Interviewer: This site poses a mixed chemical problem. Arginines stand beside leucine, methionine and a cluster of cysteines, so a small binder has to answer positive charge and cover nonpolar surface with the same few helices. The target is a NifU-family protein from a Betaproteobacteria bacterium, one of a family that helps assemble iron-sulfur clusters. Everything we say about structure or binding is computed from modeled complexes of the two proteins, not measured. The sequences are these.
Target: MTTKLYDDVLMEHIRNARNYCVLQDPDREASGTNPLCGDDMTIYIRLAGDRVQQVAFQCTCCGVSMASASMMTEAVSGMPALEVLENVRAFAALLSGSEVPTTGDVNRRALLDTVRRFPARLRCALLPWLTLEAALLGREHARFTS
Starting binder, 85 residues and the first incumbent: MEKKLEKLAEEVIKAGADKTDKKFLKEAIKKMKLLKDNPVSEISEEDLSDLQQYLADLAFRAKDKSSYLKKQFEKLEKEFVEKVN

Computed backbone of the complex, before any changes:
Amino acid sequence: MTTKLYDDVLMEHIRNARNYCVLQDPDREASGTNPLCGDDMTIYIRLAGDRVQQVAFQCTCCGVSMASASMMTEAVSGMPALEVLENVRAFAALLSGSEVPTTGDVNRRALLDTVRRFPARLRCALLPWLTLEAALLGREHARFTS
Amino acid sequence: MEKKLEKLAEEVIKAGADKTDKKFLKEAIKKMKLLKDNPVSEISEEDLSDLQQYLADLAFRAKDKSSYLKKQFEKLEKEFVEKVN
């Protein structure tokens, strides 16, 4: 009766990851490593004025990190950089918290549900967001707060 | 399903497996052996979900190299989902 496999929205982003490529001559680039499992990710950003024109990523990482990056890069492309930073920080805090909002887009909800069901995957879900933050702030490497 | 996965692993290695492919194959085979040796009800949700994700990851990674391998991993994932459900 009850299947406990990953959410179909999450699986779709694993099967068909968006923006999974190297960006040539990026304006910003940062890397991040999940210290628990060794997942490794690079985020590339091209800016147009104060906007994030393009975001891309490469990784050697688990499916949760892959899906999180796919969702993130899709959501932030075209947004003002300061708005992206606010969204990154808000969503990272939400992932790290214990509450699940009753509203929100389907991608965000699927990722939150996955982390609540599988708390060990929190850092997998956070990795792309922290790496994007590092890139926007001009840092070479993301930092996990232990 | 285990024998099919082991045959597909040989095919991926012949097609040029990198470090990530080898990691995902190793983990998928390990989880598939749990499914062979135990009833589904005795296997954790995390192990079942990880197996599904590794099969999907292997299909995704194969898509630009071999449409045959992509389709085979997709078929194996469907068989797995049917067994778990």

Designer: Helix 3 of the binder supplies most of the contacts, with helices 2 and 4 on either side. The target's loop from K4 to Y6, its helix residues R15, R117 and R121, and the stretch from C59 to M66 are the main surfaces to watch.

Interviewer: Start with A56M. A56 is on helix 3 and only grazes the target's M11, I14 and R15. Would the longer side chain disrupt binding to the target?

Designer: Yes, binding is predicted to be disrupted, and the incumbent stays. The model doesn't settle on a reliable pose for M56, so its new contacts are unknown. Perhaps the space beside A56 is too tight for a bulkier residue.

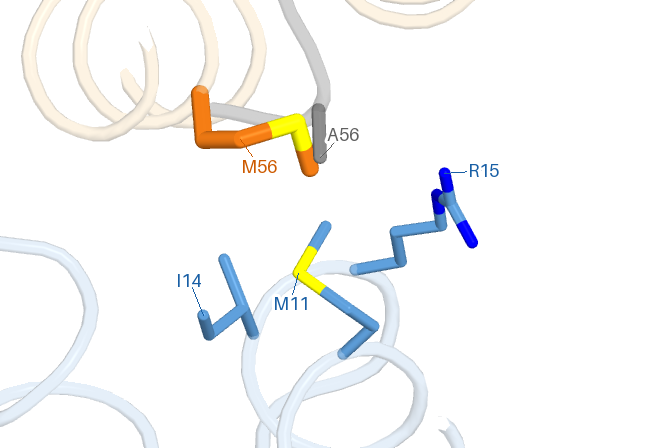
A56M, with the old side chain in gray, the new one in orange and the target's M11, I14 and R15 in blue. The close-ups each come from a single predicted structure, whose polar contacts are dashed; the description keeps to bonds found in a majority of the models.

Interviewer: The next step is D50S/Q53R/E77H. D50 hydrogen-bonds to the target's Y6 and forms a salt bridge with its R121. Q53 packs on Y6 and hydrogen-bonds to the backbone of G63, and E77, on helix 4, pairs with R15. True or false: relative to the incumbent, this favors binding to the target.

Designer: False; it is predicted to disfavor binding, so the incumbent stands. No dependable pose emerges here either. The set removes an acid facing R121 and another facing R15, which plausibly hurts, but the three substitutions can't be separated.

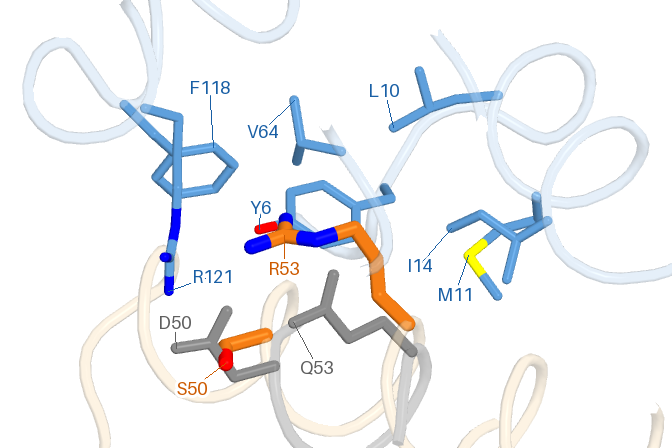
Q53R and D50S laid onto the earlier design's pose, near the target's Y6, L10, M11, I14, V64, F118 and R121.

Interviewer: Then D50E alone, which keeps the acid but lengthens it. Is it harmful or helpful to the complex with the target?

Designer: Neither; it is predicted to be roughly neutral, and D50 is retained. E50 keeps the salt bridge with the target's R121 and loses the hydrogen bond to Y6. Preserving the negative charge is probably what matters most here.

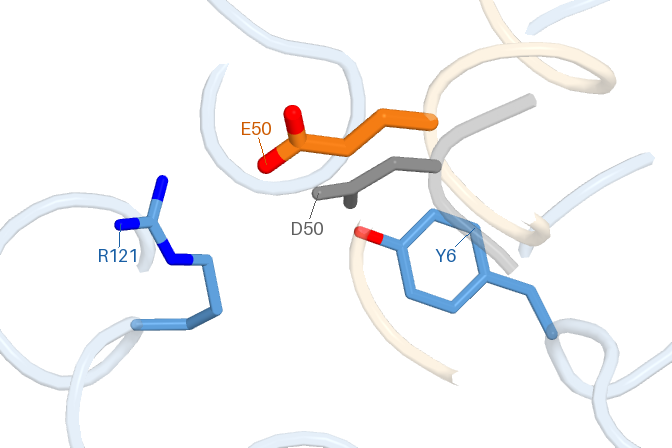
D50E beside the target's Y6 and R121.

Interviewer: Now D57M. D57 is on helix 3 and has only slight contact with the target's I14, C62 and G63. Would replacing it disrupt binding to the target?

Designer: No, it is predicted to enhance binding, and by a large margin. D57M becomes the incumbent. M57 packs on the target's C62, G63 and M66. Elsewhere K23 now packs on T60 and R61 hydrogen-bonds to Y20, while S49 gives up its hydrogen bonds to the backbone of K4 and Y6. A likely reason is that a nonpolar side chain suits this patch better than a charge with no partner.

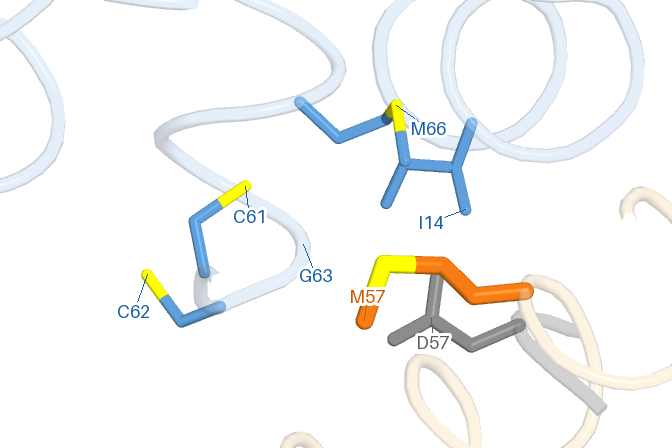
D57M beside the target's I14, C61, C62, G63 and M66.

Interviewer: The next step returns to that position with S49V/M57Y/N85H. S49 hydrogen-bonds to the backbone of the target's L5 and packs on L5, Y6 and F118. M57 has the packing you just described, and N85 packs on T2. True or false: this favors binding to the target.

Designer: False; it is predicted to disfavor binding strongly, and the incumbent holds. Y57 actually gains contacts, packing on the target's C61, C62, G63 and M66 and hydrogen-bonding to the backbone of the first three. V49 keeps its packing but can't make the serine's hydrogen bond, and H85 still packs on T2. Those changes don't account for so large a drop.

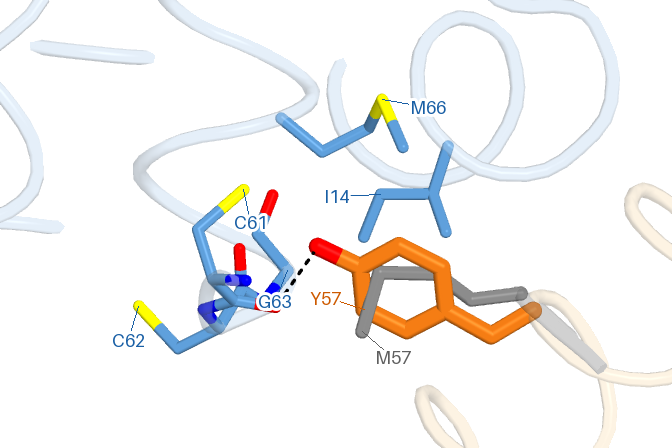
M57Y beside the target's I14, C61, C62, G63 and M66.

Interviewer: Next comes E45D/D50L/E77K. E45 pairs with the target's R117 and packs on F118, D50 holds Y6 and R121, and E77 pairs with R15. Harmful or helpful to the complex?

Designer: Harmful, and the predicted loss is large. The incumbent is unchanged. The modelled pose is too uncertain to list new contacts. Leucine can't pair with R121, and lysine puts a positive charge where E77 met R15, so lost charge pairing is a reasonable inference for the set as a whole.

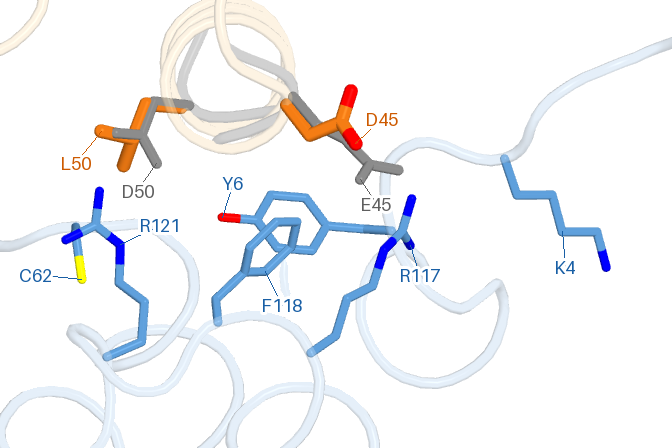
E45D and D50L laid onto the earlier design's pose, near the target's K4, Y6, C62, R117, F118 and R121.

Interviewer: Then F24K/E46I/Q52F. F24, on helix 2, packs on the target's T60. E46 packs on F118 and R121 and forms a salt bridge with R121, while Q52 packs on L5 and M11. Would this disrupt binding to the target?

Designer: Yes, binding is predicted to be badly disrupted, and the incumbent remains. Again there is no trustworthy pose. The step swaps a nonpolar ring for a charge at 24 and an acid for a nonpolar chain at 46. Either could contribute, but neither is isolated.

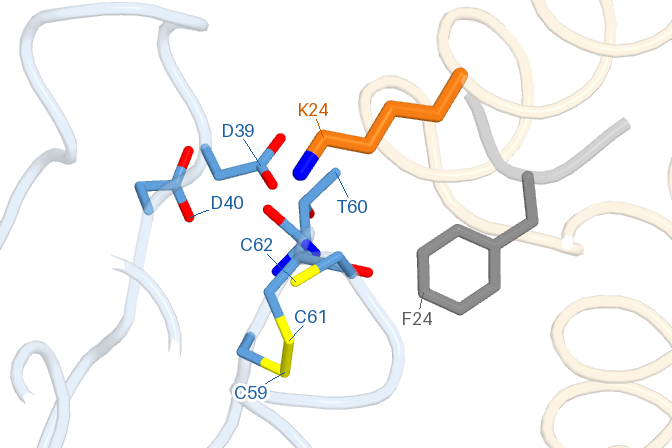
F24K laid onto the earlier design's pose, near the target's D39, D40, C59, T60, C61 and C62.

Interviewer: E46 comes up again in E46A/R61L/N85A. R61 hydrogen-bonds to the target's Y20, and N85 packs on T2. True or false: relative to the incumbent, this step favors binding.

Designer: False; it is predicted to disfavor binding, and the incumbent stays. A46 still packs on the target's F118 but loses R121 entirely. L61 packs on Y20 without the hydrogen bond, and A85 has no lasting contact. The missing charge at 46 may be part of the cost.

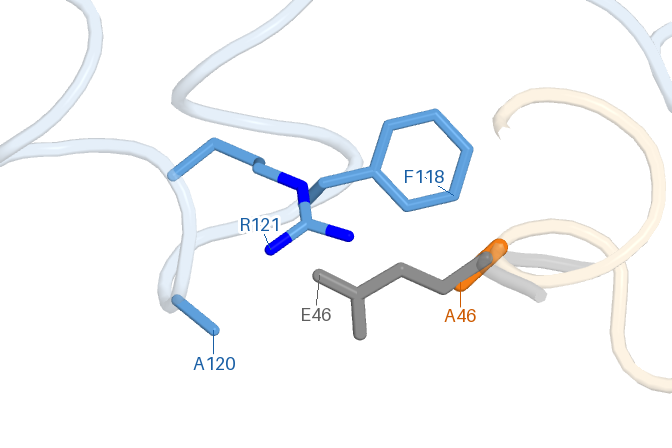
E46A beside the target's F118, A120 and R121.

Interviewer: Consider T20G/E77Q/V81F. T20, on helix 2, packs on and hydrogen-bonds to the target's T60. E77 pairs with R15, and V81 has no steady contact. Is the set harmful or helpful?

Designer: Harmful, with a large predicted loss; the incumbent is kept. G20 hardly meets the target's T60, and Q77 has a hydrogen bond to R15 in place of the salt bridge. F81 does gain packing on L5. Glycine has no side chain to hold T60, which may matter, though the blame is shared among three substitutions.

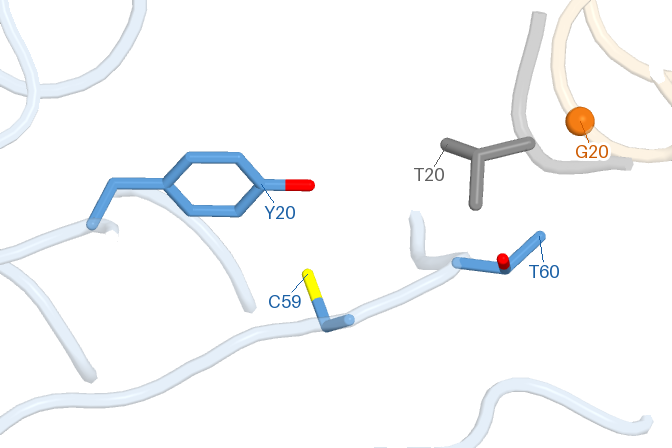
T20G beside the target's Y20, C59 and T60.

Interviewer: E77Q returns in E45L/E46D/E77Q. The three glutamates pair with the target's R117, R121 and R15 respectively, and the first two also pack on F118. Would this disrupt binding to the target?

Designer: Yes, severely, according to the prediction, so nothing is carried forward. L45 packs on the target's K4 and F118, D46 barely reaches F118, and Q77 again only hydrogen-bonds to R15. All three salt bridges are gone, a plausible common cause.

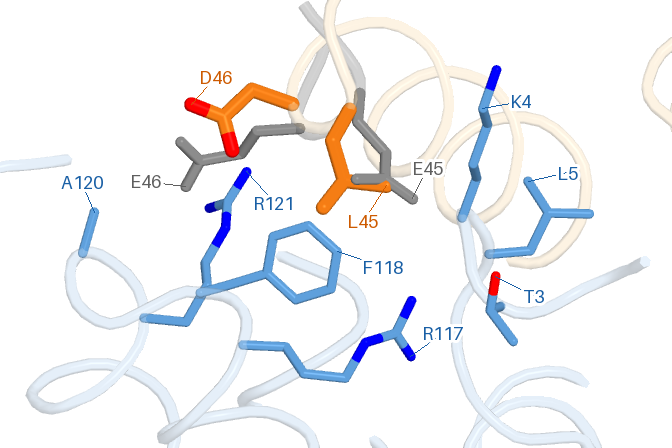
E45L and E46D beside the target's T3, K4, L5, R117, F118, A120 and R121.

Interviewer: So test that helix 4 position by itself, with E77D. The charge stays and the side chain shortens. True or false: it favors binding to the target.

Designer: False; it is expected to disfavor binding, and E77 is retained. D77 still forms the salt bridge with the target's R15, and S49 even regains hydrogen bonds to the backbone of K4 and Y6. On helix 2, however, T20 loses its hydrogen bond to T60, and K23 loses both its packing there and its salt bridge with D39. The shorter acid may hold the helices less favorably, but that is tentative.

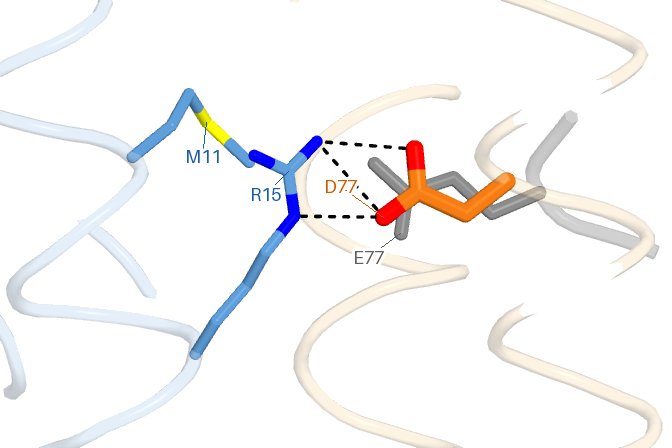
E77D beside the target's M11 and R15.

Interviewer: Next is K4E/F24Y/Q53G. The binder's own K4, on helix 1, touches nothing steadily. F24 packs on the target's T60. Q53 packs on Y6, C62 and G63 and hydrogen-bonds to the backbone of G63 and V64. Harmful or helpful?

Designer: Helpful; binding is predicted to improve plainly, and all three substitutions enter the new incumbent. Y24 packs on the target's T60 and C61 and hydrogen-bonds to the backbone of C61. G53 merely brushes I14, and E4 still touches nothing. Tyrosine's added polar group may help offset what Q53 gave up, but no variant separates the three.

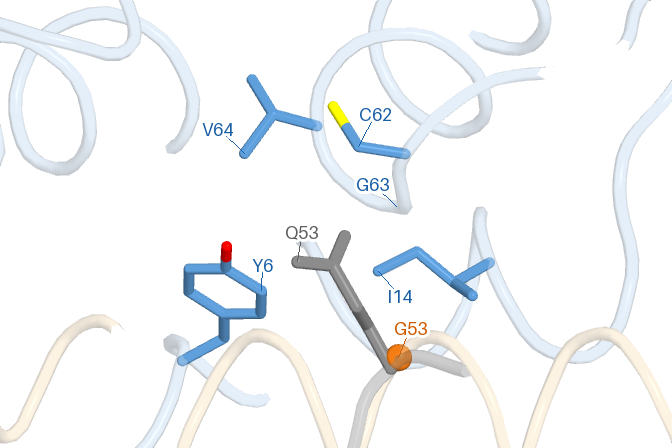
Q53G beside the target's Y6, I14, C62, G63 and V64.

Interviewer: With that incumbent, take E46W/F60Y/V84Y. E46 holds the target's F118 and R121. F60 packs on R15, N16, A17 and Y20, and V84, on helix 4, packs on K4 and L5. Would this disrupt binding?

Designer: Yes, binding is predicted to be disrupted, and the incumbent stays. W46 packs on the target's A120 and R121 but has no charge to offer. Y60 keeps most of its packing and adds a hydrogen bond to the backbone of A17, while Y84 only skims T3. Losing the acid at 46 is one possible reason among several.

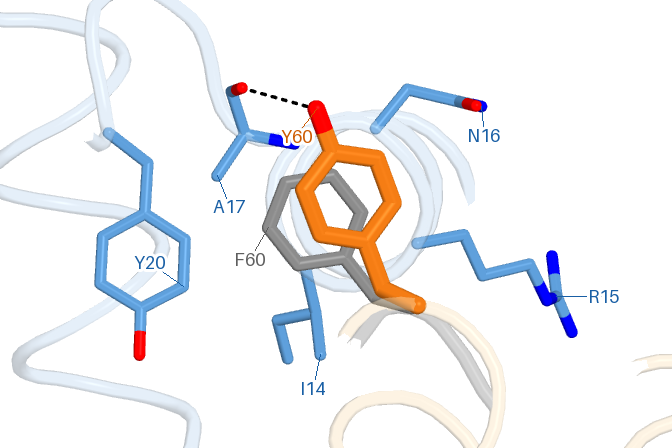
F60Y beside the target's I14, R15, N16, A17 and Y20.

Interviewer: E45P alone looks drastic. E45 packs on the target's K4 and F118 and pairs with R117, and proline usually fits poorly inside a helix. True or false: it favors binding.

Designer: False; binding is predicted to be about the same, so E45 stays. P45 keeps the packing on the target's K4 and F118 but loses the salt bridge with R117, and E46 loses its own with R121. The retained packing may compensate, though the contacts alone would suggest a cost.

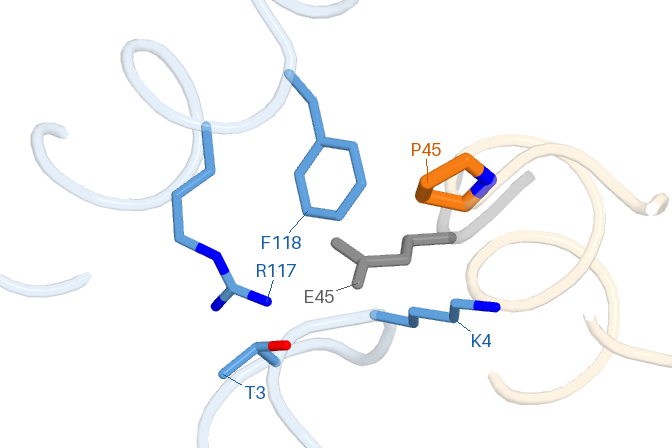
E45P beside the target's T3, K4, R117 and F118.

Interviewer: What about M57A? M57 packs on the target's C62, G63 and M66. Harmful or helpful to the complex?

Designer: Neither; the prediction is roughly neutral, and M57 is kept. A57 touches only the target's M66, while A56 gains packing on I14 and F60 gains packing on M66. Alanine is small but still nonpolar, so avoiding a charge here may matter as much as filling the space.

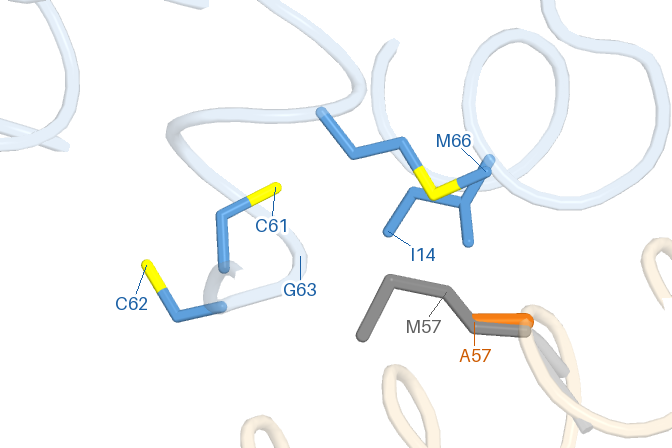
M57A beside the target's I14, C61, C62, G63 and M66.

Interviewer: Then K23P/E45R/F80I. K23 packs on the target's T60, E45 pairs with R117, and F80, on helix 4, packs on L5. Would this disrupt binding?

Designer: Yes, binding is predicted to be disrupted; the incumbent holds. P23 still packs on the target's T60. R45 packs on F118, but it brings a positive charge to the neighborhood of R117. I80 loses its steady contact with L5. Like charges and lost packing are both candidates.

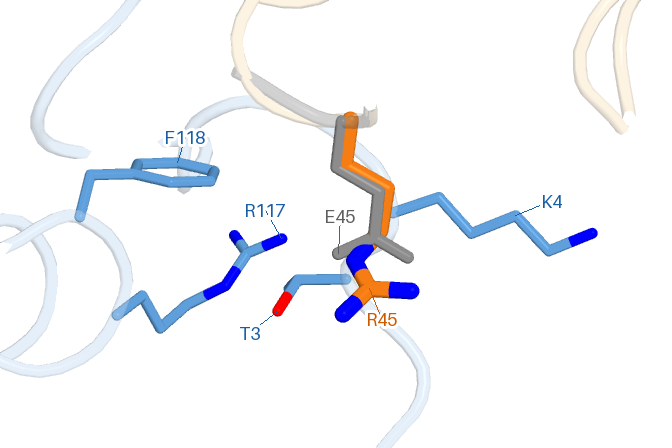
E45R beside the target's T3, K4, R117 and F118.

Interviewer: Next, K23V/D50Y/M57V. K23 packs on the target's T60, D50 pairs with R121, and M57 covers C62, G63 and M66. True or false: this favors binding to the target.

Designer: False; it is predicted to disfavor binding, and the incumbent stays. V23 keeps T60, Y50 packs on the target's C62 and R121, and V57 reaches only M66. E46 also loses its salt bridge with R121. With both acids off that arginine, unanswered charge is the likeliest inference.

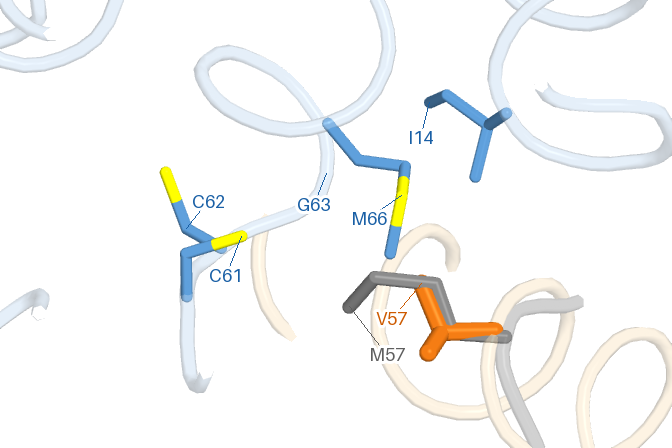
M57V beside the target's I14, C61, C62, G63 and M66.

Interviewer: And K23F/Y24L/Q52N? Y24 packs on the target's T60 and C61 and hydrogen-bonds to the backbone of C61, while Q52 packs on L5 and M11. Harmful or helpful?

Designer: Neither; binding is predicted to be about unchanged, and the incumbent is kept. F23 packs on the target's T60 and C61, whereas L24 scarcely touches C61. N52 still packs on L5 and M11. The aromatic ring at 23 may stand in for the one lost at 24.

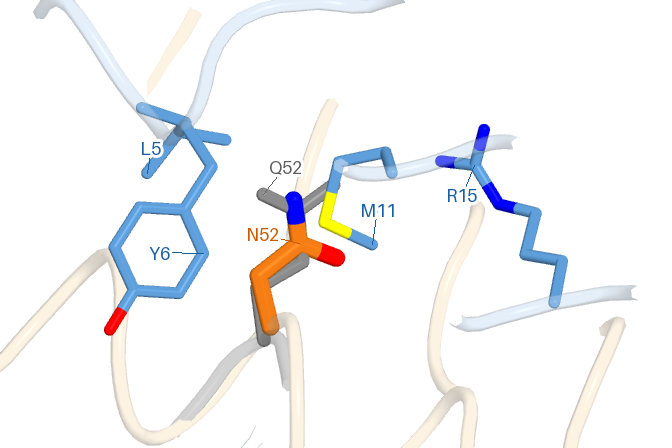
Q52N beside the target's L5, Y6, M11 and R15.

Interviewer: Now E45K/E46K/F60V, with two acids reversed and the ring at 60 trimmed. The glutamates pair with the target's R117 and R121, and F60 packs on R15, N16, A17 and Y20. Would this disrupt binding?

Designer: Yes, binding is predicted to be disrupted, and the incumbent stands. K45 packs only on the target's F118. K46 packs on A120 and forms a backbone hydrogen bond to R121, but its charge sits close to that arginine's like charge. V60 keeps only R15. Repulsion and lost packing could both contribute.

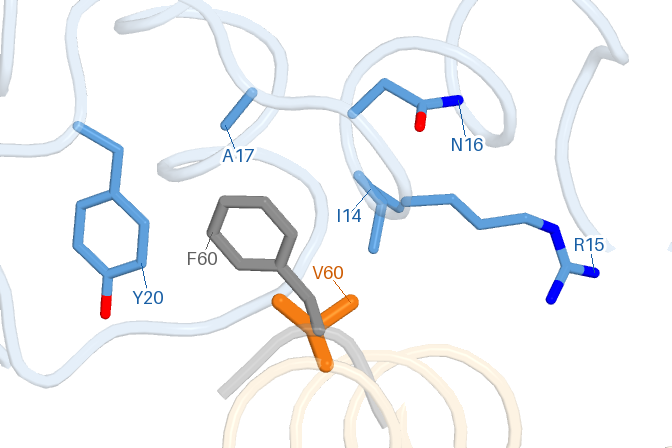
F60V beside the target's I14, R15, N16, A17 and Y20.

Interviewer: Which design is the overall best, then?

Designer: The incumbent carrying K4E/F24Y/Q53G/D57M, which is predicted to bind far better than the start.
Final binder: MEKELEKLAEEVIKAGADKTDKKYLKEAIKKMKLLKDNPVSEISEEDLSDLQGYLAMLAFRAKDKSSYLKKQFEKLEKEFVEKVN

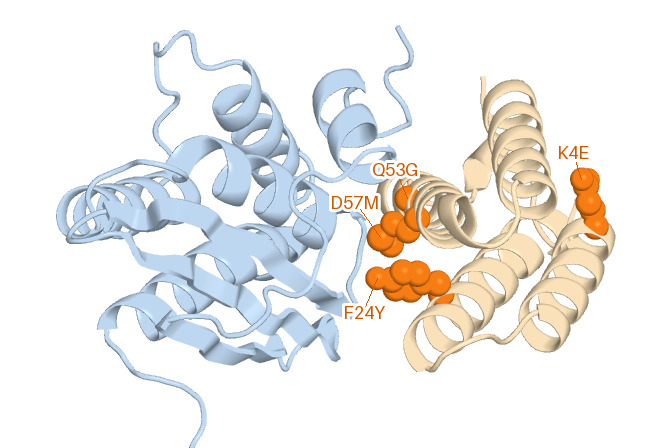
The whole final complex, with the target in pale blue, the binder in pale orange and the side chains that differ from the start as orange spheres.

Interviewer: What does this target want from a binder?

Designer: The predictions favor acids facing the arginines. At 50, either aspartate or glutamate serves the target's R121, and every set that removed that acid fared worse. Glutamate is the safest choice at 46, since all its replacements did worse, though always in company. At 77, glutamate is favored for R15, and even aspartate alone costs something. Position 45 is more forgiving: proline alone is neutral, but sets that placed a positive charge there lost ground.

Interviewer: And the nonpolar side?

Designer: At 57, the predictions favor methionine strongly over aspartate, with alanine close behind methionine; valine and tyrosine appeared only in losing sets. Position 56 should stay small. Phenylalanine is the residue to keep at 60 against R15, N16, A17 and Y20, and at 80 against L5, though neither was tested alone. Near T60 and C61, keep threonine at 20 and an aromatic at 23 or 24. Glycine is acceptable at 53 within the improved set. Above all, avoid lysine or arginine facing the target's arginines, and avoid a charge without a partner beside C62 and M66.